Fitting a nanobody to a glutaredoxin domain

A surface that mixes exposed rings with charged side chains poses a double problem: a binder must cover the rings without burying a charge that has no partner. The target here, a glutaredoxin domain-containing protein, offered such a surface, with tyrosines and a proline lying near lysines and arginines.

Target: MASAFVKDTIKANKVVVFSKTYCPYCVKAKRALQQLTTNFHVVELDQRGDGDAIQDALLDLTGARSVPRVFVAGKFIGGGDDTAAKAASGELKTLLADVGAL

Starting nanobody: QVQLVESGGGLVQAGGSLRLSCAASGATSSLAAMTWFRQAPGKEREFVAAVILDDGDTTYLPSVKGRFTISRDNAKNTVYLQMSSLKPEDTAVYYCGGYVRSPGSSEEKFLYWGQGTQVTVSS

Backbone model:
Amino acid sequence: MASAFVKDTIKANKVVVFSKTYCPYCVKAKRALQQLTTNFHVVELDQRGDGDAIQDALLDLTGARSVPRVFVAGKFIGGGDDTAAKAASGELKTLLADVGAL
Amino acid sequence: QVQLVESGGGLVQAGGSLRLSCAASGATSSLAAMTWFRQAPGKEREFVAAVILDDGDTTYLPSVKGRFTISRDNAKNTVYLQMSSLKPEDTAVYYCGGYVRSPGSSEEKFLYWGQGTQVTVSS
């Protein structure tokens, strides 16, 4: 259920952020993305009953349960620190441009 | 383990100010971020402000930006929330949260939180 949901979600959306509303690293990642695109899909795990199960699926896919977990074109690109670093370097803009998400 | 103790809450008239404190104790060497959130009766928990301790980056709920300031004492495991221009809608229990790095994992962080401190803003 949760594993299928995660896989379907990252396939259906060019940019996906698995997030919690009160996590400062998630806020930082969403802020970085908002500066480059208005079209990214957010799943707020703390506002769902299955949030823990989704984190378990994310552990299997990415190696960690921590949020945020950011995907571009179905590929994991990092958590909050990695996303912010990619934004600062210009790599995030390039990744988004390559998949048509700008 | 990490313990977080909030203080500084109370009753204040609209337009007034309060400063909340959050003291962290215990295994604090791995603190990565400290955050404030609040919960009013019958409402969901709401993010208020956070500071990432590694780089000092701060983030605020838009409705409090410009009125609230999160700060910290770098020599202590204490953060403050300076609240000014308070409004009745700021009435809530304010909780301090601390994100602590898991031993052996650079990405895993555990959230610890305190018991909360009541802030009541009268009109």
């Amino acid at each position: 259920m949760a594993s299928a949901f995660v896989k379907d979600t990252i396939k259906a959306n060019k940019v996906v952020v698995f997030s919690k509303t009160y996590c400062p690293y998630c806020v930082k990642a969403k802020r970085a993305l908002q500066q480059l695109t208005t079209n990214f899909h957010v799943v707020e795990l703390d506002q769902r009953g299955d949030g823990d199960a989704i984190q378990d699926a994310l552990l299997d896919l990415t190696g960690a349960r921590s949020v945020p977990r950011v995907f571009v074109a179905g590929k994991f690109i990092g958590g909050g620190d990695d996303t912010a670093a990619k934004a600062a370097s210009g790599e995030l803009k390039t990744l988004l441009a390559d998949v048509g998400a700008l | 383990q990490v313990q977080l103790v909030e203080s500084g809450g109370g009753l204040v008239q609209a337009g007034g100010s309060l400063r909340l404190s959050c003291a962290a104790s215990g295994a604090t060497s791995s603190l990565a971020a400290m955050t404030w959130f609040r919960q009013a009766p019958g409402k969901e928990r709401e993010f208020v402000a956070a500071v990432i301790l590694d780089d000092g980056d701060t983030t605020y709920l838009p409705s409090v930006k410009g009125r609230f300031t999160i700060s910290r004492d770098n020599a202590k495991n204490t953060v403050y929330l300076q609240m000014s221009s308070l409004k009745p809608e700021d009435t809530a229990v304010y909780y301090c949260g601390g994100y602590v790095r898991s031993p052996g994992s650079s990405e895993e962080k555990f959230l610890y939180w305190g018991q909360g401190t009541q802030v009541t803003v009268s009109s």

Structures and outcomes alike were computed, with each effect judged by comparing predicted interfaces, and nothing was measured. Numbering is sequential along each chain and follows no antibody scheme. All mutations were in the nanobody, and each mutant was made from and compared with the best design so far, called the reference.

1. The first mutant combined A32->V in CDR1 with Y99->V in CDR3. The backbone of A32 had hydrogen-bonded to target Y25, while Y99 had bonded to the backbone of target Y22 and rested on P24. Following these mutations, predicted binding was essentially unaltered, and the reference stood. Both valines lay against Y25, and V99 also against P24, so nonpolar contact may have offset the lost hydrogen bonds.

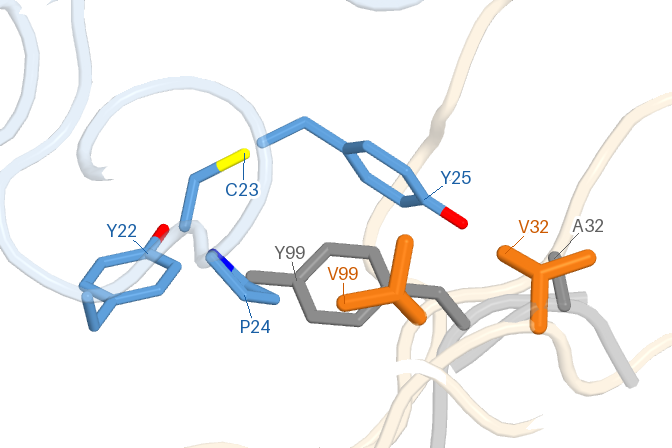
Y99->V and A32->V beside target Y22 to Y25, with old side chains gray, new ones orange and target residues blue. Dashes in these pictures mark polar contacts in a single prediction; the description keeps to bonds found in a majority of the models.

2. A33->E and T35->S altered CDR1, where A33 had rested on target Y25 and T35 had grazed Y22. All told, the mutant was predicted to bind more weakly. It could not be placed reliably on the target, perhaps because a carboxylate is costly to bury against an aromatic ring.

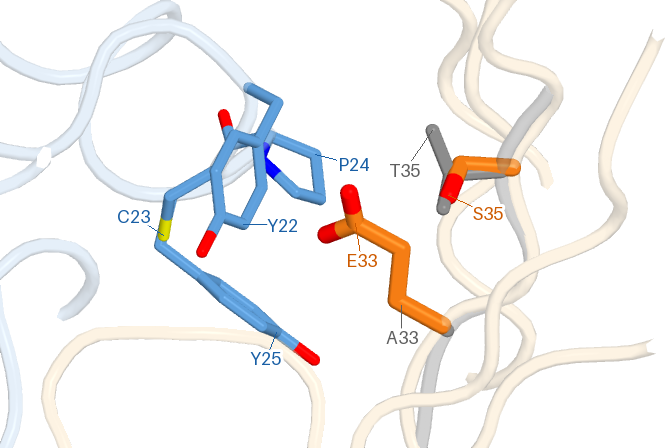
A33->E and T35->S, laid onto the reference pose, near target Y22 to Y25.

3. Y99->N and E108->P replaced the tyrosine contacting target Y22 and P24 and a CDR3 glutamate that brushed R65 and S66. The pair impaired modelled binding and left the pose uncertain. Asparagine offers little nonpolar surface, and proline restricts the backbone; either could have been responsible.

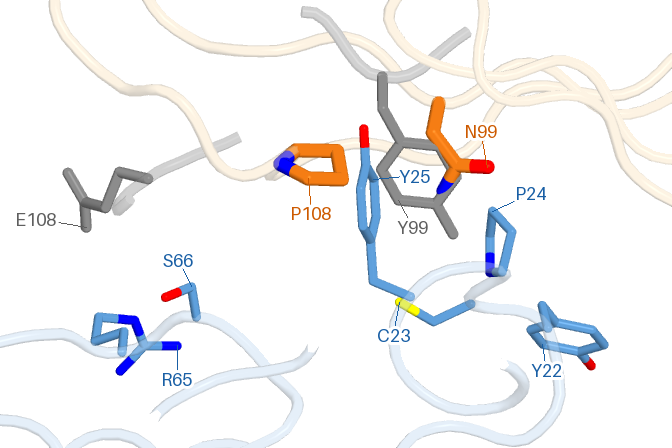
Y99->N and E108->P near target Y22 to Y25, R65 and S66.

4. D57->R in CDR2 accompanied K109->Y in CDR3. D57 had formed salt bridges with target K28 and R31, and K109 had lain against Y25. By the model's reckoning, this was a weaker binder than the reference. No dependable pose emerged, plausibly because arginine put a positive charge before two others.

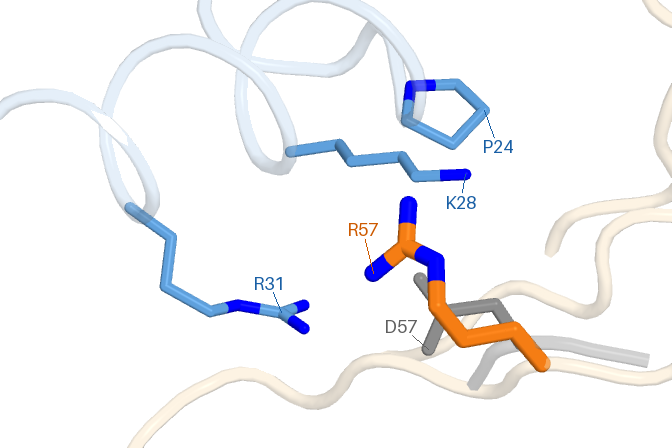
D57->R, laid onto the reference pose, near target P24, K28 and R31.

5. Y99->I again replaced the tyrosine at target Y22 and P24, alongside R101->K at a CDR3 position without steady contact. Against the reference, the mutant was predicted to bind tighter, and it became the new reference. I99 packed against Y22 and P24, while K101 remained free. The nanobody shifted, gaining hydrogen bonds from T35 and Y60 to target Y22 and R31 and a salt bridge from R45 to target D46, but losing its bridges from D55 to K28 and D57 to R31. The gain may have reflected this whole rearrangement.

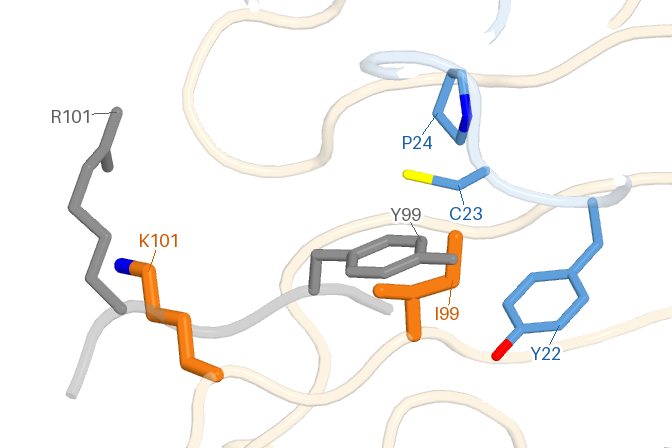
Y99->I and R101->K with target Y22, C23 and P24.

6. I52->P in CDR2 came with F110->M and L111->I in CDR3. I52 had covered target P24 and Y25, L111 had touched Y22, and F110 had no steady partner. Following these mutations, predicted binding was sharply reduced. The pose was unresolved; proline may have distorted CDR2 while removing some of its nonpolar cover.

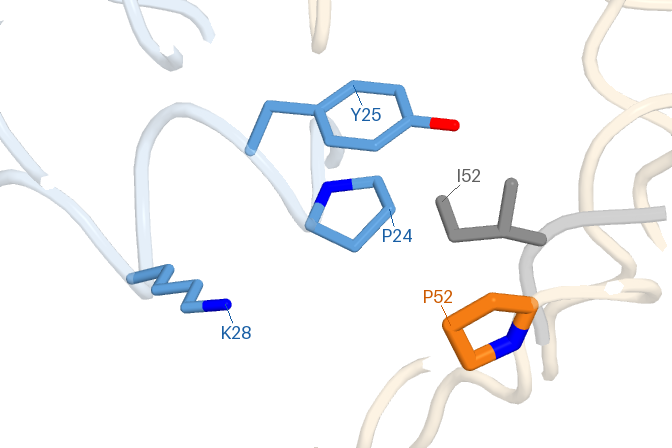
I52->P near target P24, Y25 and K28.

7. The next mutant carried A32->G, S106->P and E108->D. A32 had only grazed target Y25, and E108 target S66, while S106 in CDR3 had no steady contact. All told, it was expected to bind more weakly. No reliable pose was found, and such faint original contacts did not explain the loss.

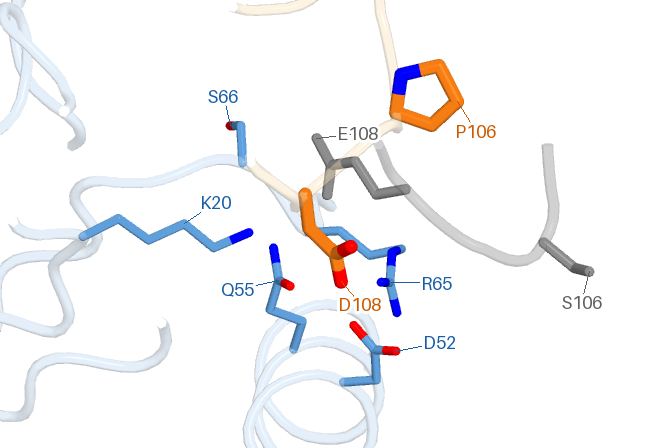
E108->D and S106->P, laid onto the reference pose, near target K20, D52, Q55, R65 and S66.

8. A32->G was next combined with S105->P and L111->Q. A32 had brushed target Y25, S105 in CDR3 had been free, and L111 had rested on Y22. The combination improved modelled binding and became the reference. In a shifted pose, the G32 backbone hydrogen-bonded to Y25, and the P105 backbone to that of target R65, while Q111 had no steady contact. D55 regained its bridge to target K28, though the new T35 and R45 interactions disappeared. Proline may have held CDR3 in a shape suited to backbone pairing.

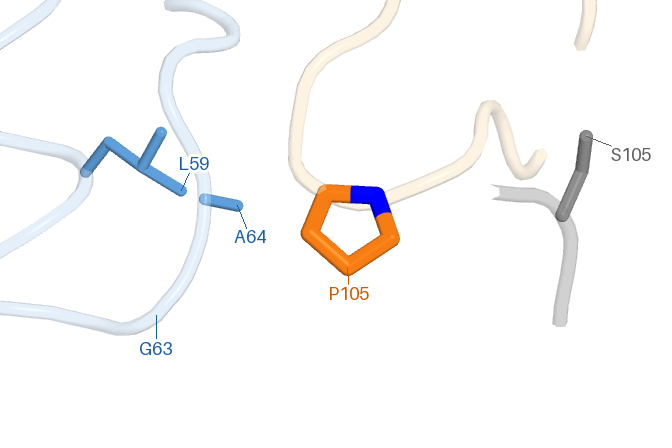
S105->P, with the old binder laid onto the new pose, near target L59, G63 and A64.

9. I52->Y and F110->I changed two packing residues: I52 now touched target P24, Y25 and K28, and F110 touched Y22. By the model's reckoning, the mutant was a far weaker binder. It had no trustworthy pose. Tyrosine may have crowded the site, or isoleucine may have covered Y22 less well than a ring.

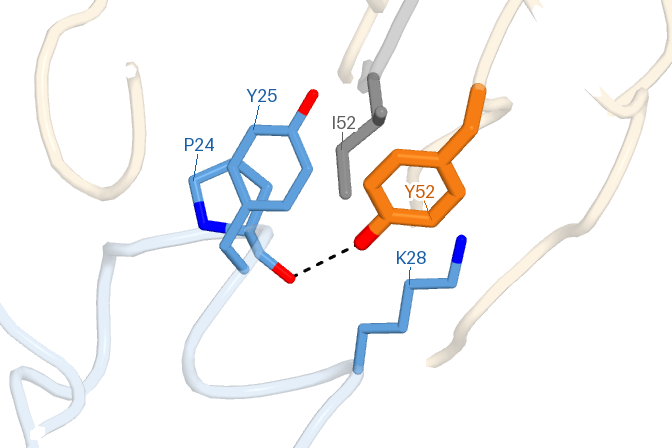
I52->Y near target P24, Y25 and K28.

10. S106->T and E108->K replaced a serine grazing target L59 and R65 and a glutamate that now bridged K20 and R65. Against the reference, predicted binding was much weaker. The pose was uncertain, and the likeliest cause was the exchange of two salt bridges for repulsion.

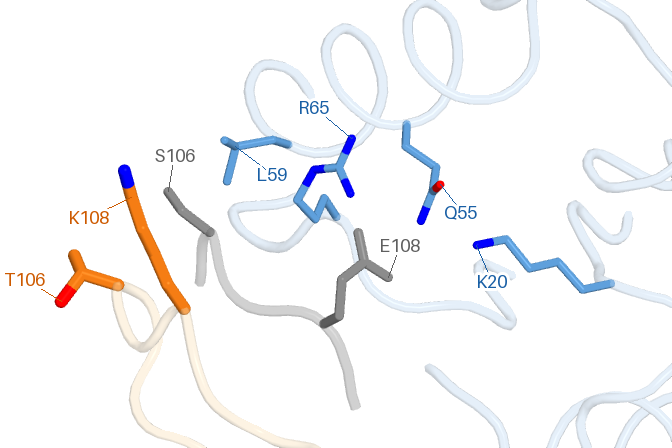
E108->K and S106->T, laid onto the reference pose, near target K20, Q55, L59 and R65.

11. I52->V shortened the side chain against target P24, Y25 and K28, and F110->D replaced the ring against Y22. Following these mutations, predicted binding fell steeply. No pose was well defined. Both changes removed nonpolar surface, probably uncovering the target's rings.

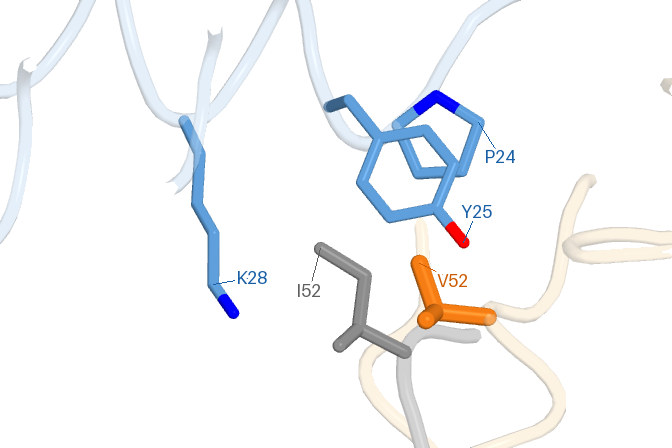
I52->V near target P24, Y25 and K28.

12. I52->V recurred with G32->D and E108->D. G32 had bonded to target Y25, I52 had packed on P24, Y25 and K28, and E108 had bridged K20 and R65. All told, the mutant was predicted to bind far more weakly, and its placement was unreliable. Every replacement of I52 had accompanied a large loss, suggesting a close fit there, although none was tested alone.

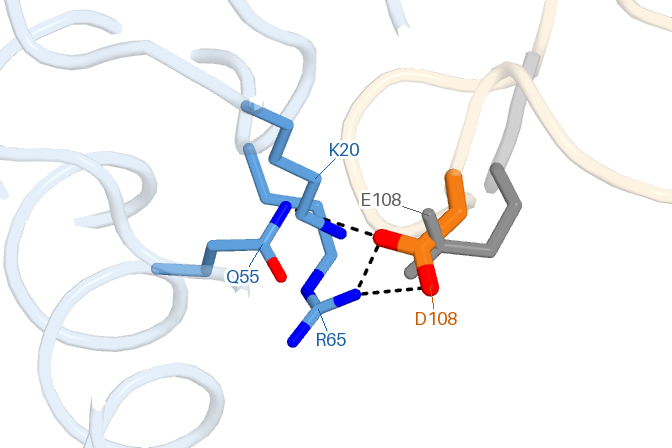
E108->D near target K20, Q55 and R65.

13. E108->D was paired with S106->R, changing the glutamate that bridged target K20 and R65 and the serine that grazed L59 and R65. The pair improved modelled binding and became the reference. R106 packed against L59, presumably through its long aliphatic stem. D108 gave up K20 but kept R65 and hydrogen-bonded to target Q55. Since E108->D had also appeared in two weaker mutants, its effect seemed to depend on the accompanying mutations.

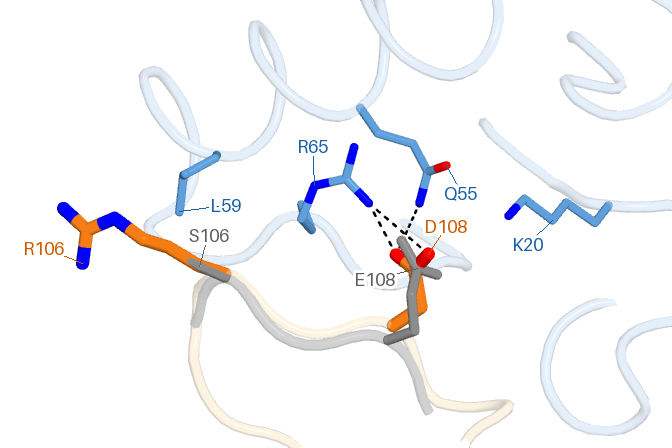
E108->D and S106->R with target K20, Q55, L59 and R65.

14. I99->Y, E107->D and K109->D all altered CDR3. I99 had rested on target P24 and Y25, E107 had brushed R65 and S66, and K109 had touched Y25 and hydrogen-bonded to S66. By the model's reckoning, this was a stronger binder, and it became the reference. The pose shifted, with Y99 spanning target Y22, C23, P24 and Y25, D109 forming a salt bridge with K20, and D107 scarcely touching R65. Broader ring coverage and a new partner for K20 may both have helped.

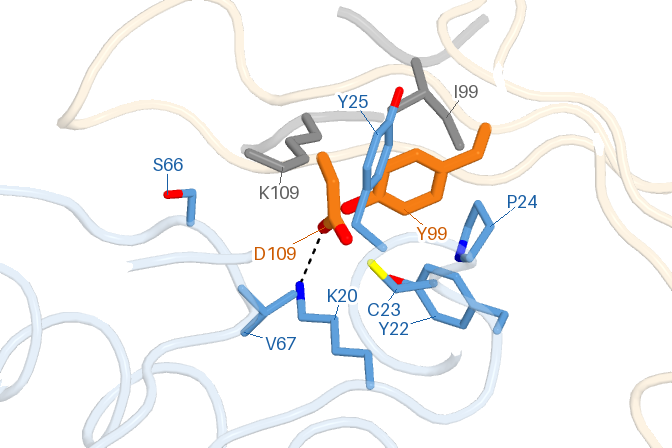
I99->Y and K109->D with target K20, Y22 to Y25, S66 and V67.

15. T59->R in CDR2 accompanied Y99->I. T59 had lightly touched target V27, K28 and R31, while Y99 had covered Y22 through Y25. Against the reference, the mutant was predicted to bind much more weakly. The nanobody moved, R59 reached target V27 and the backbone of T21, and I99 covered only P24 and Y25. Isoleucine had served in earlier references, so the loss may have arisen from the changed pose or from placing arginine near basic residues.

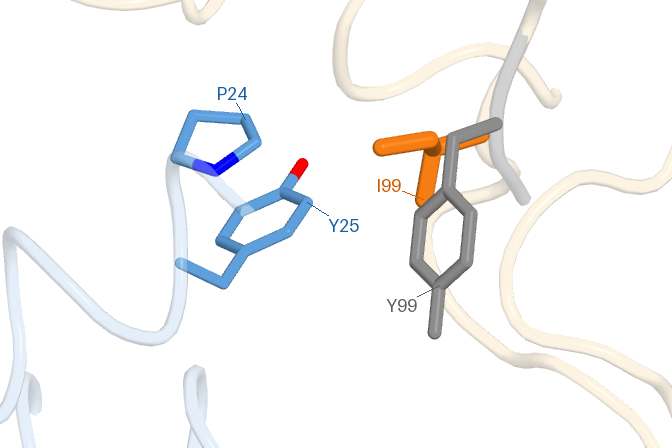
Y99->I, with the old binder laid onto the new pose, beside target P24 and Y25.

16. R106->Q and D108->I replaced the arginine against target L59 and the aspartate that bridged R65 while lying near the like-charged D52. Following these mutations, predicted binding was greatly reduced. Q106 only grazed L59 and R65, I108 made no steady contact, and P105 left target A64. Losing these CDR3 anchors apparently outweighed any relief of repulsion.

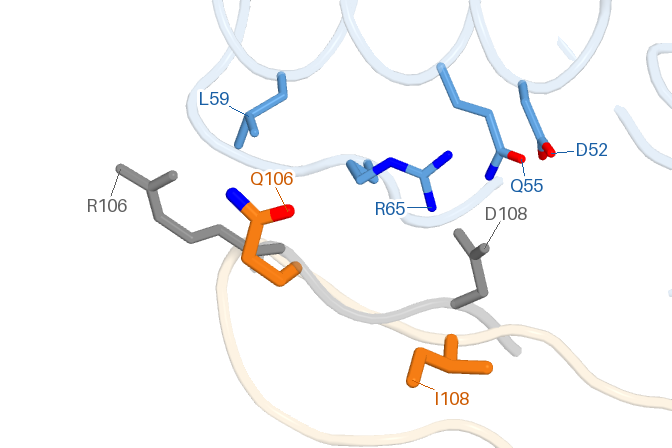
D108->I and R106->Q near target D52, Q55, L59 and R65.

Mutant 14 was the best design overall, with a confidently modelled interface and far better predicted binding than the start. It retained A32->G, R101->K, S105->P, S106->R, E107->D, E108->D, K109->D and L111->Q, with tyrosine restored at position 99.

Final nanobody: QVQLVESGGGLVQAGGSLRLSCAASGATSSLGAMTWFRQAPGKEREFVAAVILDDGDTTYLPSVKGRFTISRDNAKNTVYLQMSSLKPEDTAVYYCGGYVKSPGPRDDDFQYWGQGTQVTVSS

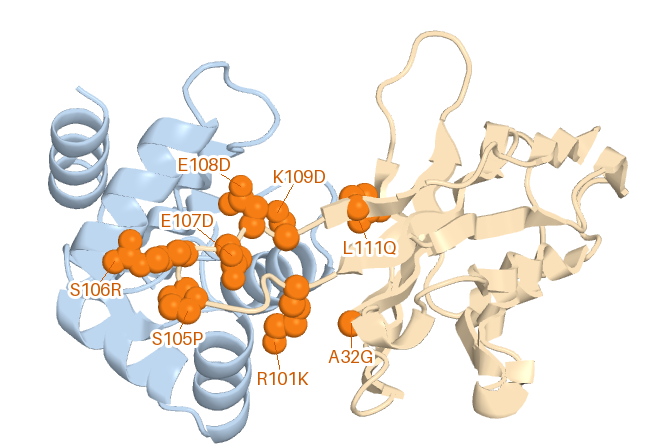
The final complex, with the target pale blue, the nanobody pale orange and side chains that differ from the start as orange spheres.

The predictions favored nonpolar cover for target Y22, P24 and Y25. Nanobody Y99 spanned all three, supported by I52 on Y25, A33 and T35 on P24, and framework F37 and W113 on Y22. Aliphatic residues at position 99 also served in some settings. Around this center, the favored arrangement matched charges: nanobody D57 with target K28, D108 with R65, D109 with K20, and K101 with D81. The nanobody's P105 added backbone pairing with R65, and the long R106 side chain reached L59.

Because mutations always came in groups, these preferences remain inferences. The predictions argued against replacing nanobody I52, putting a basic residue at 57 or 59, removing the acid at 108, or introducing an acid at 32, 33 or 110, beside the target's rings.